Nanobody variants against Ribonuclease P protein component 2

How does a binder cover a patch of greasy side chains when charged groups and exposed backbone lie right beside them? Burying nonpolar surface pays, but any polar group that loses its water needs a new partner. That was the problem posed by a largely helical site on Ribonuclease P protein component 2.

Here is the target: MKALKPTMREKKRYLLVEGNDLRKNVEKAILDFIGVLGFSKIGLEWIKEDKNSAVISVNREMIDSVRASLCIWPKKMEVKMVSGTLKGLRTKVHKI

And here is the starting nanobody: QVQLQESGGGLVQAGGSLRLSCAASGSTFSIWAMGWYRQAPGKEREFVAAIFNDGNPHYRDSVKGRFTISRDNAKNTVYLQMNSLKPEDTAVYYCAAVTIEGGRVIKYWGQGTQVTVSS

Predicted complex (target, then binder):
């Protein structure tokens, strides 16, 4: 008898991203390299946006595709931190 | 642990064609994307084209319609077919690979291959 679900719940990953014009560049990088169908699986949400940084959330299973897309995109973007929770990300950012 | 070896560069007249190859070796199953960058003397390295294993290709605007990137997954090799070459395409062309290893994103570079387009 199975005692557990395949997944407990849909899990998100929170990314602190630095770069210029992130709204356009993050979405364009993901769309151009992963495609429209892949984009719908990303679950991209914009949690916080500042001038040269942002916090986004994506579905856990898509984190690798997102990081690779941002890494190879012509406009420089850097994923500074990744966390499974917003509290974890805020704690790391708040230190020093 | 990915090594990249470029080949296919050389001297060509304007309007001519070249095909660059980049063979990846080592821990190649972790490669998510491969692409080409170029660097002309006195300039910064610039993006040319990239392709994911199963994704769409992407090109710098100035090479769209002239350059085609492709990938042979069985050989872990990416190709750049360069047609209608112009003197402004003269540069050292570098292969790049993006890997994800143990949750880390790593970019590897080849040694470069010279492309010279004469008028």
């Amino acid at each position: 008898m199975k005692a557990l679900k395949p997944t407990m719940r849909e899990k998100k990953r929170y990314l602190l991203v630095e770069g210029n014009d992130l709204r356009k560049n993050v979405e364009k990088a993901i769309l151009d390299f992963i495609g429209v169908l892949g984009f719908s699986k990303i679950g991209l949400e914009w949690i916080k946006e500042d001038k040269n940084s942002a916090v986004i959330s994506v579905n856990r299973e898509m984190i690798d595709s997102v990081r690779a897309s941002l890494c190879i995109w012509p406009k420089k973007m850097e994923v500074k931190m990744v966390s499974g929770t917003l509290k974890g990300l805020r704690t790391k950012v708040h230190k020093i | 642990q990915v090594q990249l070896q470029e080949s296919g560069g050389g001297l060509v007249q304007a309007g001519g064609s070249l095909r660059l190859s980049c063979a990846a070796s080592g821990s190649t199953f972790s490669i998510w994307a491969m692409g080409w960058y170029r660097q002309a003397p006195g300039k910064e390295r610039e993006f040319v084209a990239a392709i994911f294993n199963d994704g769409n290709p992407h090109y710098r605007d100035s090479v769209k319609g002239r350059f085609t990137i492709s990938r042979d997954n069985a050989k872990n090799t990416v190709y750049l077919q360069m047609n209608s070459l112009k003197p402004e395409d003269t540069a050292v062309y570098y292969c790049a690979a993006v890997t994800i290893e143990g949750g880390r994103v790593i970019k590897y570079w080849g040694q470069g291959t010279q492309v010279t387009v004469s008028s």

Numbering runs sequentially along each chain, without an antibody scheme. All structures and binding outcomes here were computed rather than measured.

At the start, the binder's CDR1 loop touched target D64, S65 and A68, CDR2 gathered around target F33, and CDR3 lay along target R67 and C71. A script chose the mutations, and each variant was built from and compared with the best design so far, which we'll call the reference.

1. F29->S with V105->A likely favored complex formation. Binder position 29, in CDR1, had no lasting contact with the target as either residue. In CDR3, the smaller A105 still rested against target R67 and C71, and binder I100 now reached R67 too. Trimming the valine may have let the loop settle, though neither mutation was tested alone. This variant became the reference.

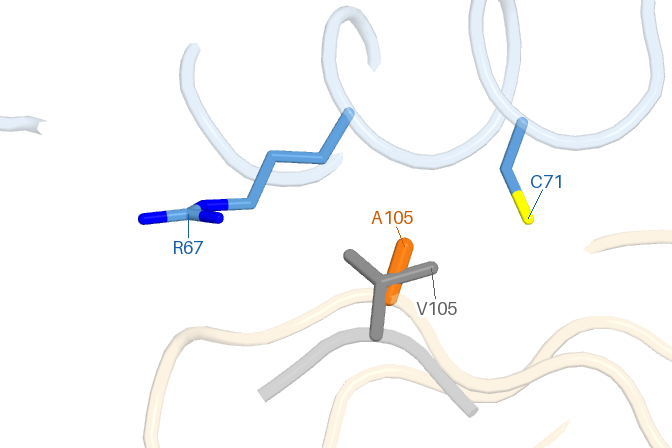
V105->A beside target R67 and C71, with the old side chain in gray, the new one in orange and target residues in blue. These views use one predicted model apiece and draw its polar contacts as dashes; the text counts only contacts that most of the models share.

2. In the W32->R, N56->I variant, predicted recognition of the target was far poorer than in the reference. No reliable complex emerged, so we have only the old contacts to go on. Binder W32 in CDR1 had lain across target D64, S65 and A68, whereas N56 in CDR2 only grazed target D32 and F33. Losing the broad indole ring seemed the likelier cause.

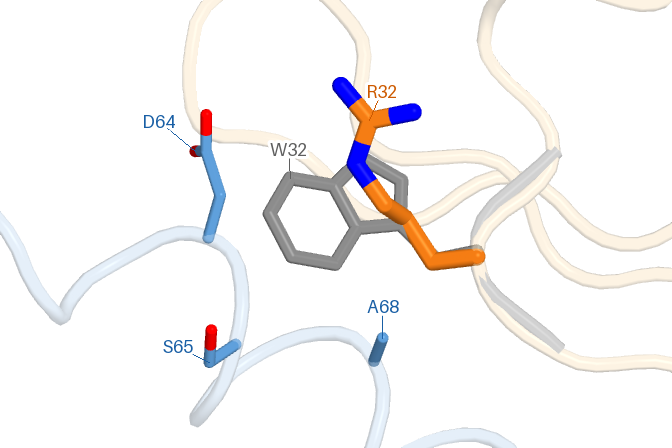
W32->R near target D64, S65 and A68, with the variant overlaid on the reference pose.

3. With G103->E, A105->V and K107->I, all in CDR3, the computed affinity fell sharply, and the binder's placement became uncertain. Binder G103 had hydrogen-bonded through its backbone to target R67, and binder K107 to the backbone of target C71. Valine at 105 had fitted in the starting design, so suspicion fell on the other mutations, particularly as an isoleucine side chain cannot donate a hydrogen bond.

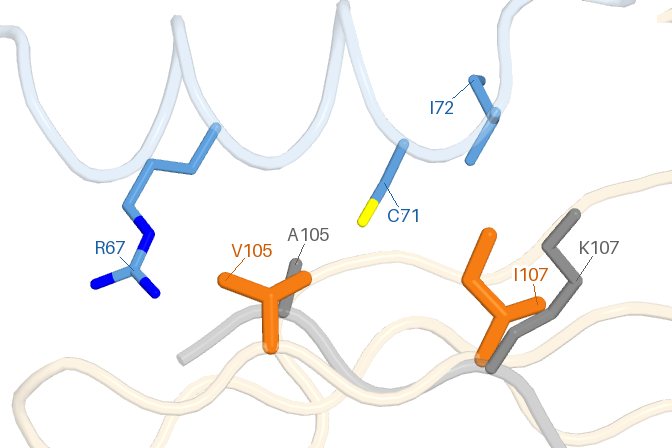
A105->V and K107->I beside target R67, C71 and I72.

4. The A33->Q, A50->V, V98->T variant was predicted to bind much worse, and gave no trustworthy structure. These binder positions, one from each CDR, had converged on target I72. Enlarging both alanines may have crowded that isoleucine, while threonine brought a hydroxyl to a nonpolar contact.

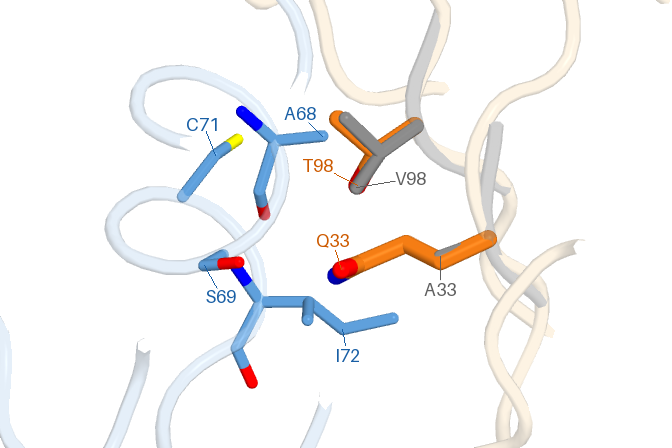
V98->T and A33->Q, superimposed on the reference pose, with target A68, S69, C71 and I72.

5. The likely effect of W32->R, N56->S and H58->R was that modelled binding got much weaker. Binder H58 in CDR2 had done double duty, hydrogen-bonding to target D32 while its ring sat against target F33, W73 and P74. Flexible arginines plausibly replaced the rings at binder 32 and 58 poorly, but the new complex was too uncertain to inspect.

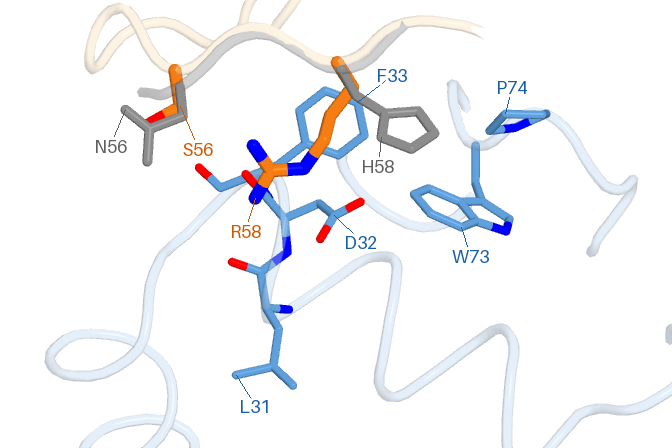
H58->R and N56->S, overlaid on the reference pose, near target D32, F33, W73 and P74.

6. M34->V, F52->T and N56->K together likely disfavored complex formation. Binder F52 in CDR2 had spanned target F33, A68 and S69, and threonine reached only F33. Binder W32 also lost target D64, and binder I100 lost target R67. Since binder positions 34 and 56 stayed marginal, the small, polar residue at 52 offered the simplest explanation.

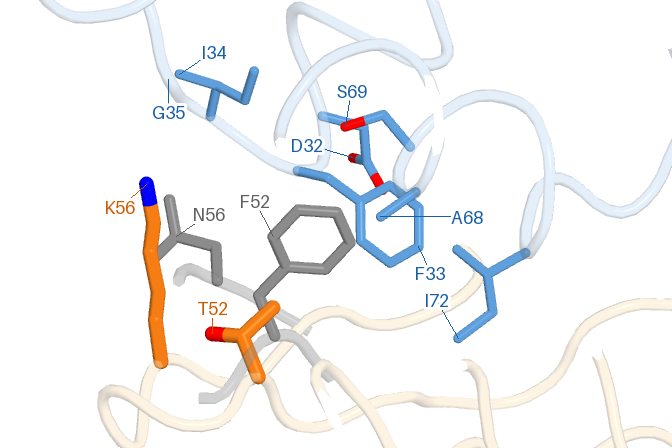
F52->T and N56->K among target F33, I34, A68 and S69.

7. In the A33->L, I51->W, N56->H variant, modelled recognition was far poorer than in the reference, with no dependable binding arrangement. Binder A33 had sat against target I72, while I51 in CDR2 only brushed target F33. Leucine kept the alanine's nonpolar character, so bulk may have been the trouble, either there or where tryptophan had to fit into the nanobody's own fold.

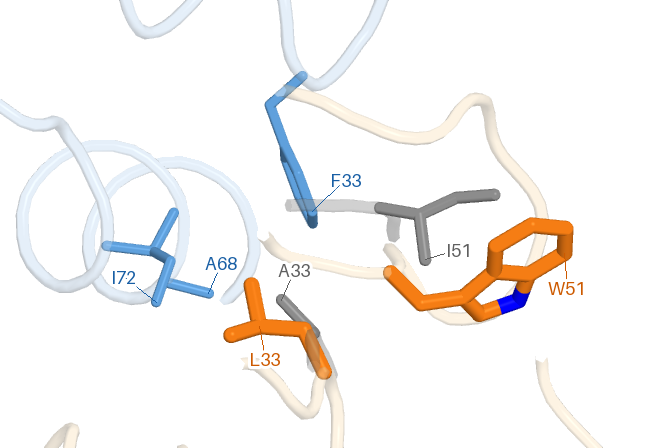
A33->L and I51->W with target F33, A68 and I72.

8. With F52->I, N56->M and R104->E, the predicted affinity rose. Binder I52 kept target F33 and traded A68 and S69 for target I34, and binder M56 formed a backbone-to-backbone hydrogen bond with F33. In CDR3, position 104 still only skimmed target R67, and I100 lost that contact. Better CDR2 seating or relief of charge repulsion could have helped. All three mutations passed into the new reference.

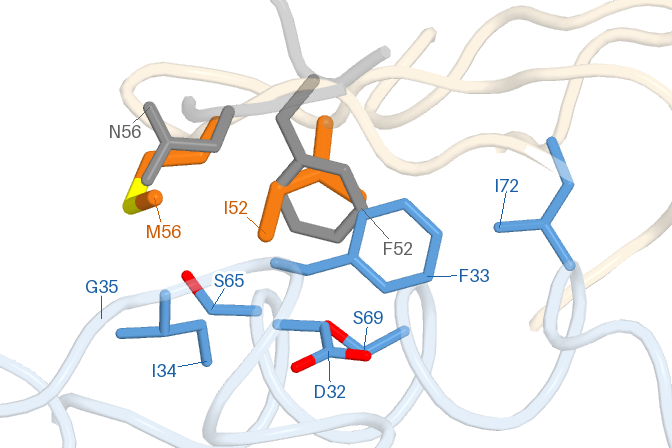
F52->I and N56->M near target D32, F33, I34 and S69.

9. The W32->R, I51->W, K107->V variant was expected to bind far worse, and its position on the target was unresolved. It gave up the tryptophan covering target D64 and S65 and the lysine bonded to the backbone of target C71. Either loss could have mattered, as could the added bulk at binder 51.

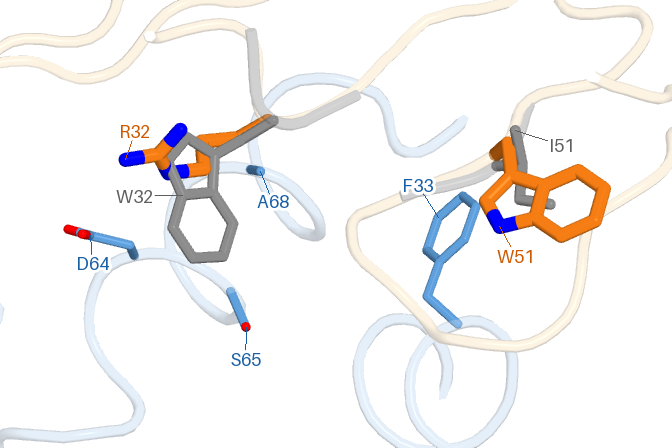
W32->R and I51->W, placed on the reference pose, with target F33, D64, S65 and A68.

10. The predicted effect of A33->K, A50->K and I52->L was that binding got much weaker. No credible complex was obtained. Both binder alanines had touched target I72, and binder A50 and I52 had touched target F33. Long, charged lysines presumably found neither room nor solvation there, which left the subtler leucine mutation impossible to judge.

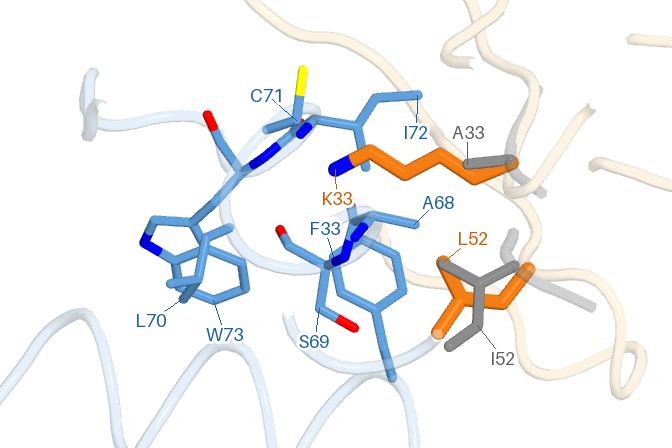
A33->K and I52->L, overlaid on the reference pose, near target F33, A68, S69 and I72.

11. I52->L, P57->A and H58->Y, all in CDR2, likely disfavored complex formation strongly, leaving the geometry in doubt. Binder I52 had met target F33 and I34, while P57 hardly reached target D32. Tyrosine may have been too long to reproduce the histidine's hydrogen bond to D32, and removing proline may have loosened the loop.

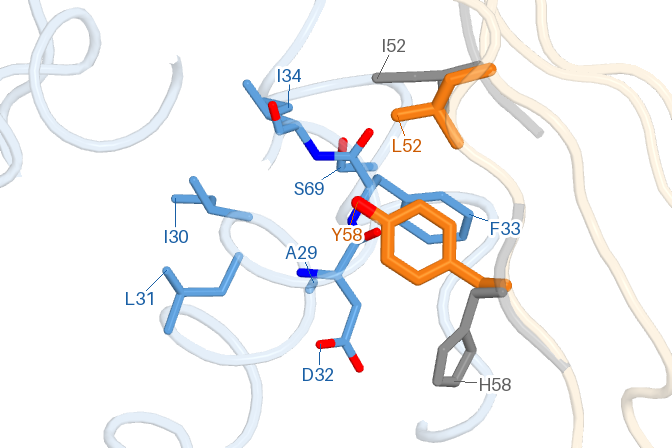
H58->Y and I52->L, superimposed on the reference pose, beside target D32, F33, I34 and S69.

12. In the I52->F, M56->N variant, predicted recognition was far poorer than in the reference. Binder F52 lay against target F33, S65 and A68 but gave up target I34, and binder N56 lacked the methionine's backbone bond to F33. Because E104 remained, the comparison suggested that the CDR2 pair had mattered to variant 8, perhaps through that bond.

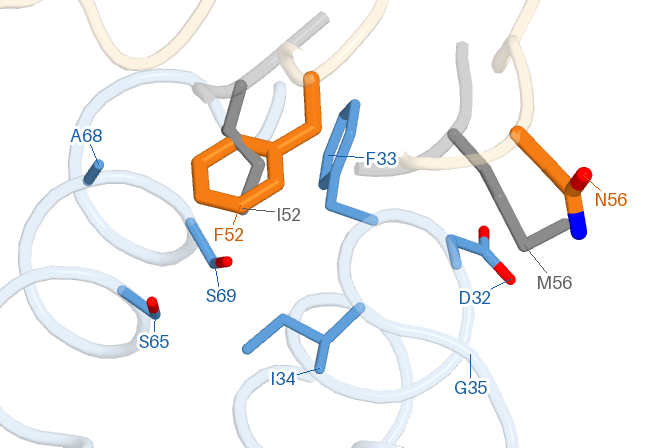
I52->F and M56->N with target F33, I34, S65 and A68.

13. With I52->F, D54->N and M56->N, the computed affinity rose. Binder D54 in CDR2 had made no sustained contact, but now both N54 and N56 hydrogen-bonded to the backbone of target F33. Binder F52 covered target F33, S65, A68 and S69, and binder W32 and I100 gained A68, although H58 stopped packing against target D32. Only D54->N separated this variant from variant 12, so here we can assign credit. The probable reason is that an amide can donate a hydrogen bond to a backbone carbonyl, which a carboxylate cannot. This variant became the reference.

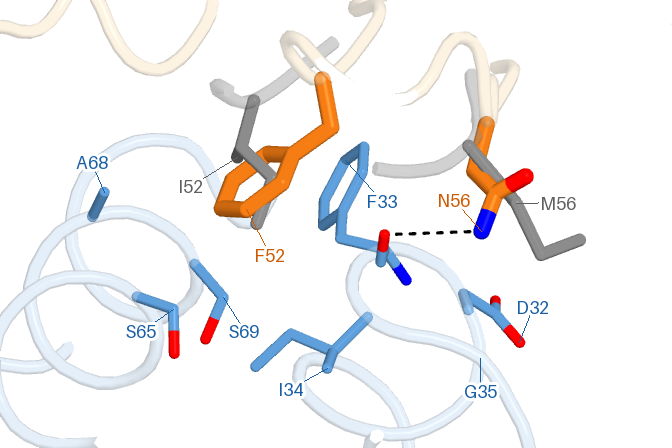
I52->F and M56->N with target F33, S65, A68 and S69.

14. The H58->V, G103->Y variant was predicted to bind worse. Binder V58 touched target D32, F33 and W73, but lacked the hydrogen bond to D32 and no longer reached target P74. Binder Y103 preserved the backbone bond to target R67, so the contacts pointed toward the missing histidine.

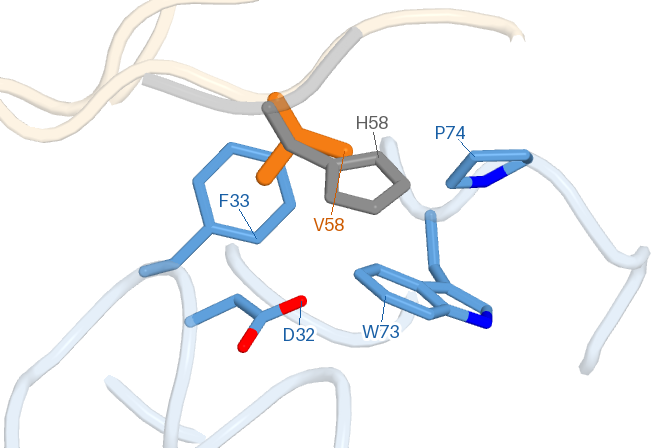
H58->V beside target D32, F33, W73 and P74.

15. The expected effect of N54->G, N56->T and E104->R was that binding got far weaker. None of the new residues held on to the target. Gone were the asparagines' bonds to the backbone of target F33 and the salt bridge that binder E104 made with target R67 in the reference. Binder A33 also lost target I72, and binder I100 lost target A68, hinting that the polar contacts had steadied the packing.

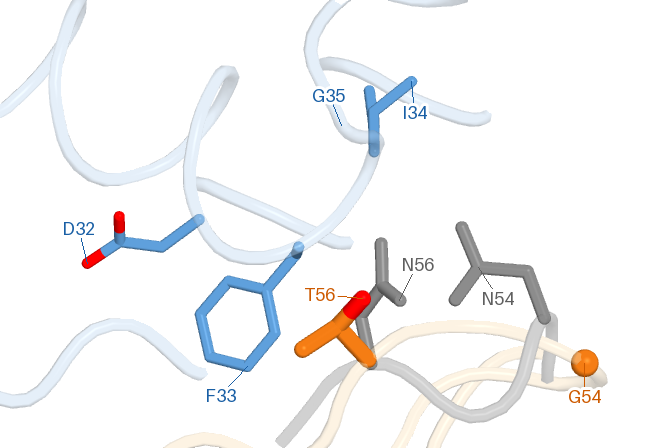
N56->T and N54->G near target D32, F33, I34 and G35.

16. W32->N, N56->R and H58->R likely disfavored complex formation by a wide margin. Binder R56 hydrogen-bonded to the backbone of target D32 and F33, and binder R58 formed a salt bridge with D32. However, the histidine's packing against target F33, W73 and P74 vanished, binder N32 kept only target A68, and binder F52 exchanged target S65 and A68 for I72. The new polar contacts apparently could not repay the lost ring packing.

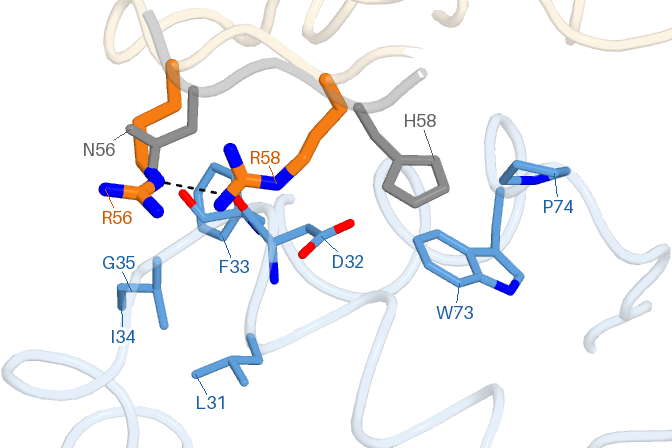
H58->R and N56->R among target D32, F33, I34, W73 and P74.

17. In the W32->R, H58->R variant, modelled recognition was much poorer than in the reference. Both arginines found salt bridges, binder R32 with target D64 and binder R58 with target D32. But R32 let go of target S65, while R58 left target F33 and P74 and approached the positive target K28. Binder F52 and N56 lost some packing as well. Pairing charges seemed a poor trade for the fit of the rings.

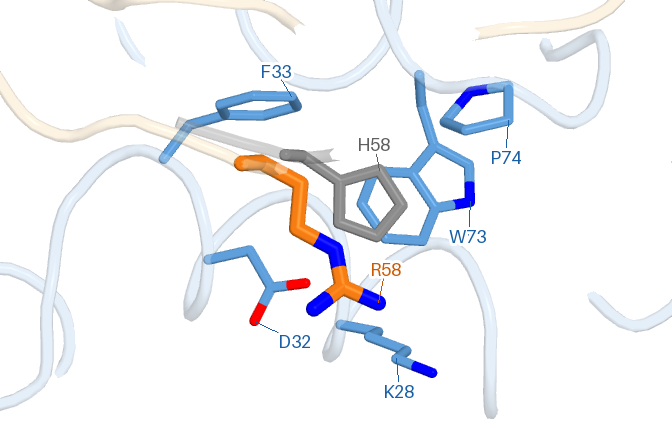
H58->R with target K28, D32, F33, W73 and P74.

18. With F52->V and V98->T, the predicted affinity fell steeply, and the binder could not be placed with confidence. Binder F52 had linked target F33 to the helix bearing S65, A68 and S69, and binder V98 had nestled against target A68, C71 and I72. Shrinking one and making the other polar probably eroded the hydrophobic center of the interface.

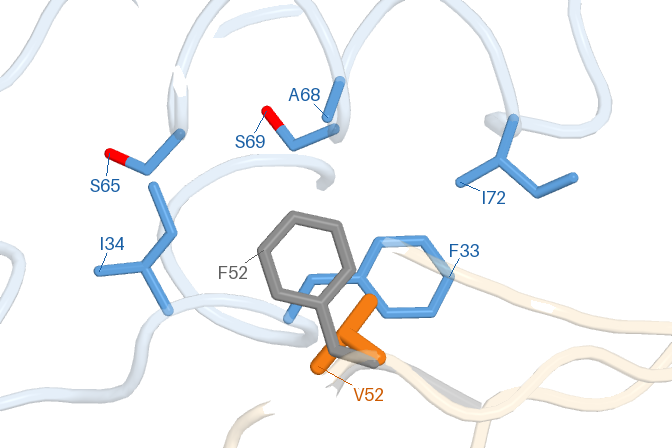
F52->V, overlaid on the reference pose, near target F33, S65, A68 and S69.

19. The N54->F, G103->D variant was expected to bind far worse. Binder F54 lost the hydrogen bond to target F33 and found no stable contact in exchange. Binder D103 kept its backbone bond to target R67, and neighboring binder G102 even added one. The visible loss was thus at position 54, in keeping with variants 12 and 13, though a cost from replacing glycine could not be excluded.

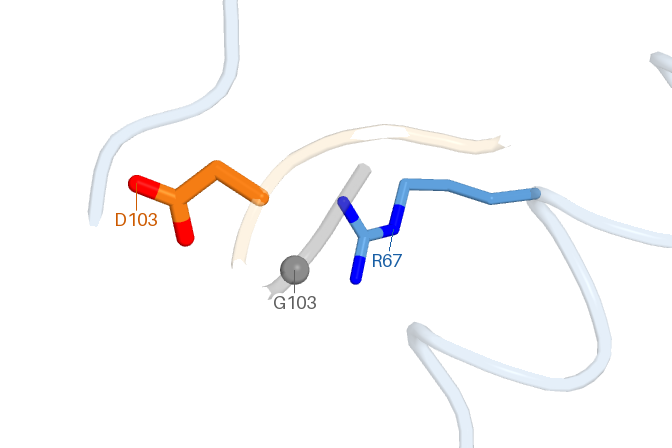
G103->D beside target R67.

The best design overall was variant 13, with a confidently modelled interface and far better predicted binding than the start. It differed from the start by F29->S, D54->N, R104->E and V105->A.

Here is its sequence: QVQLQESGGGLVQAGGSLRLSCAASGSTSSIWAMGWYRQAPGKEREFVAAIFNNGNPHYRDSVKGRFTISRDNAKNTVYLQMNSLKPEDTAVYYCAAVTIEGGEAIKYWGQGTQVTVSS

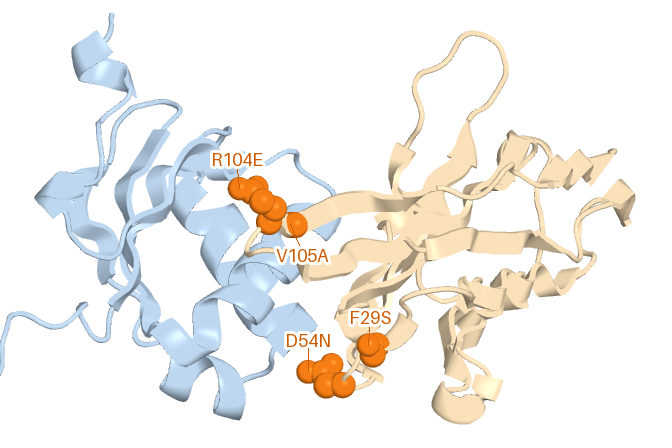
The whole final complex, with the target in pale blue, the binder in pale orange and side chains that differ from the start as orange spheres.

So what did this target want from a binder? The predictions favored a close-fitting nonpolar center, with small binder A33 and A50 and aliphatic V98 around target I72, supported by framework Y37 on that isoleucine and framework F47 on target P74. They favored rings on either side: binder W32 over target D64, S65 and A68, and binder H58, which combined packing with a hydrogen bond to target D32. Binder position 52 suited a sizable hydrophobe, either phenylalanine alongside N54 and N56 or isoleucine alongside M56.

Around that center, the predictions favored hydrogen bonds to the target's backbone, from binder N54 and N56 to target F33 and from binder K107 to target C71. The neutral amide at 54 had the most direct evidence. Near target R67, the preferred designs carried G103, an acidic E104 and a small A105.

The mutations to avoid, with the caution that they came in groups, were those putting bulk or charge at binder 33 and 50, a hydroxyl at 98, or arginine in place of the rings at 32 and 58, even where a salt bridge was on offer.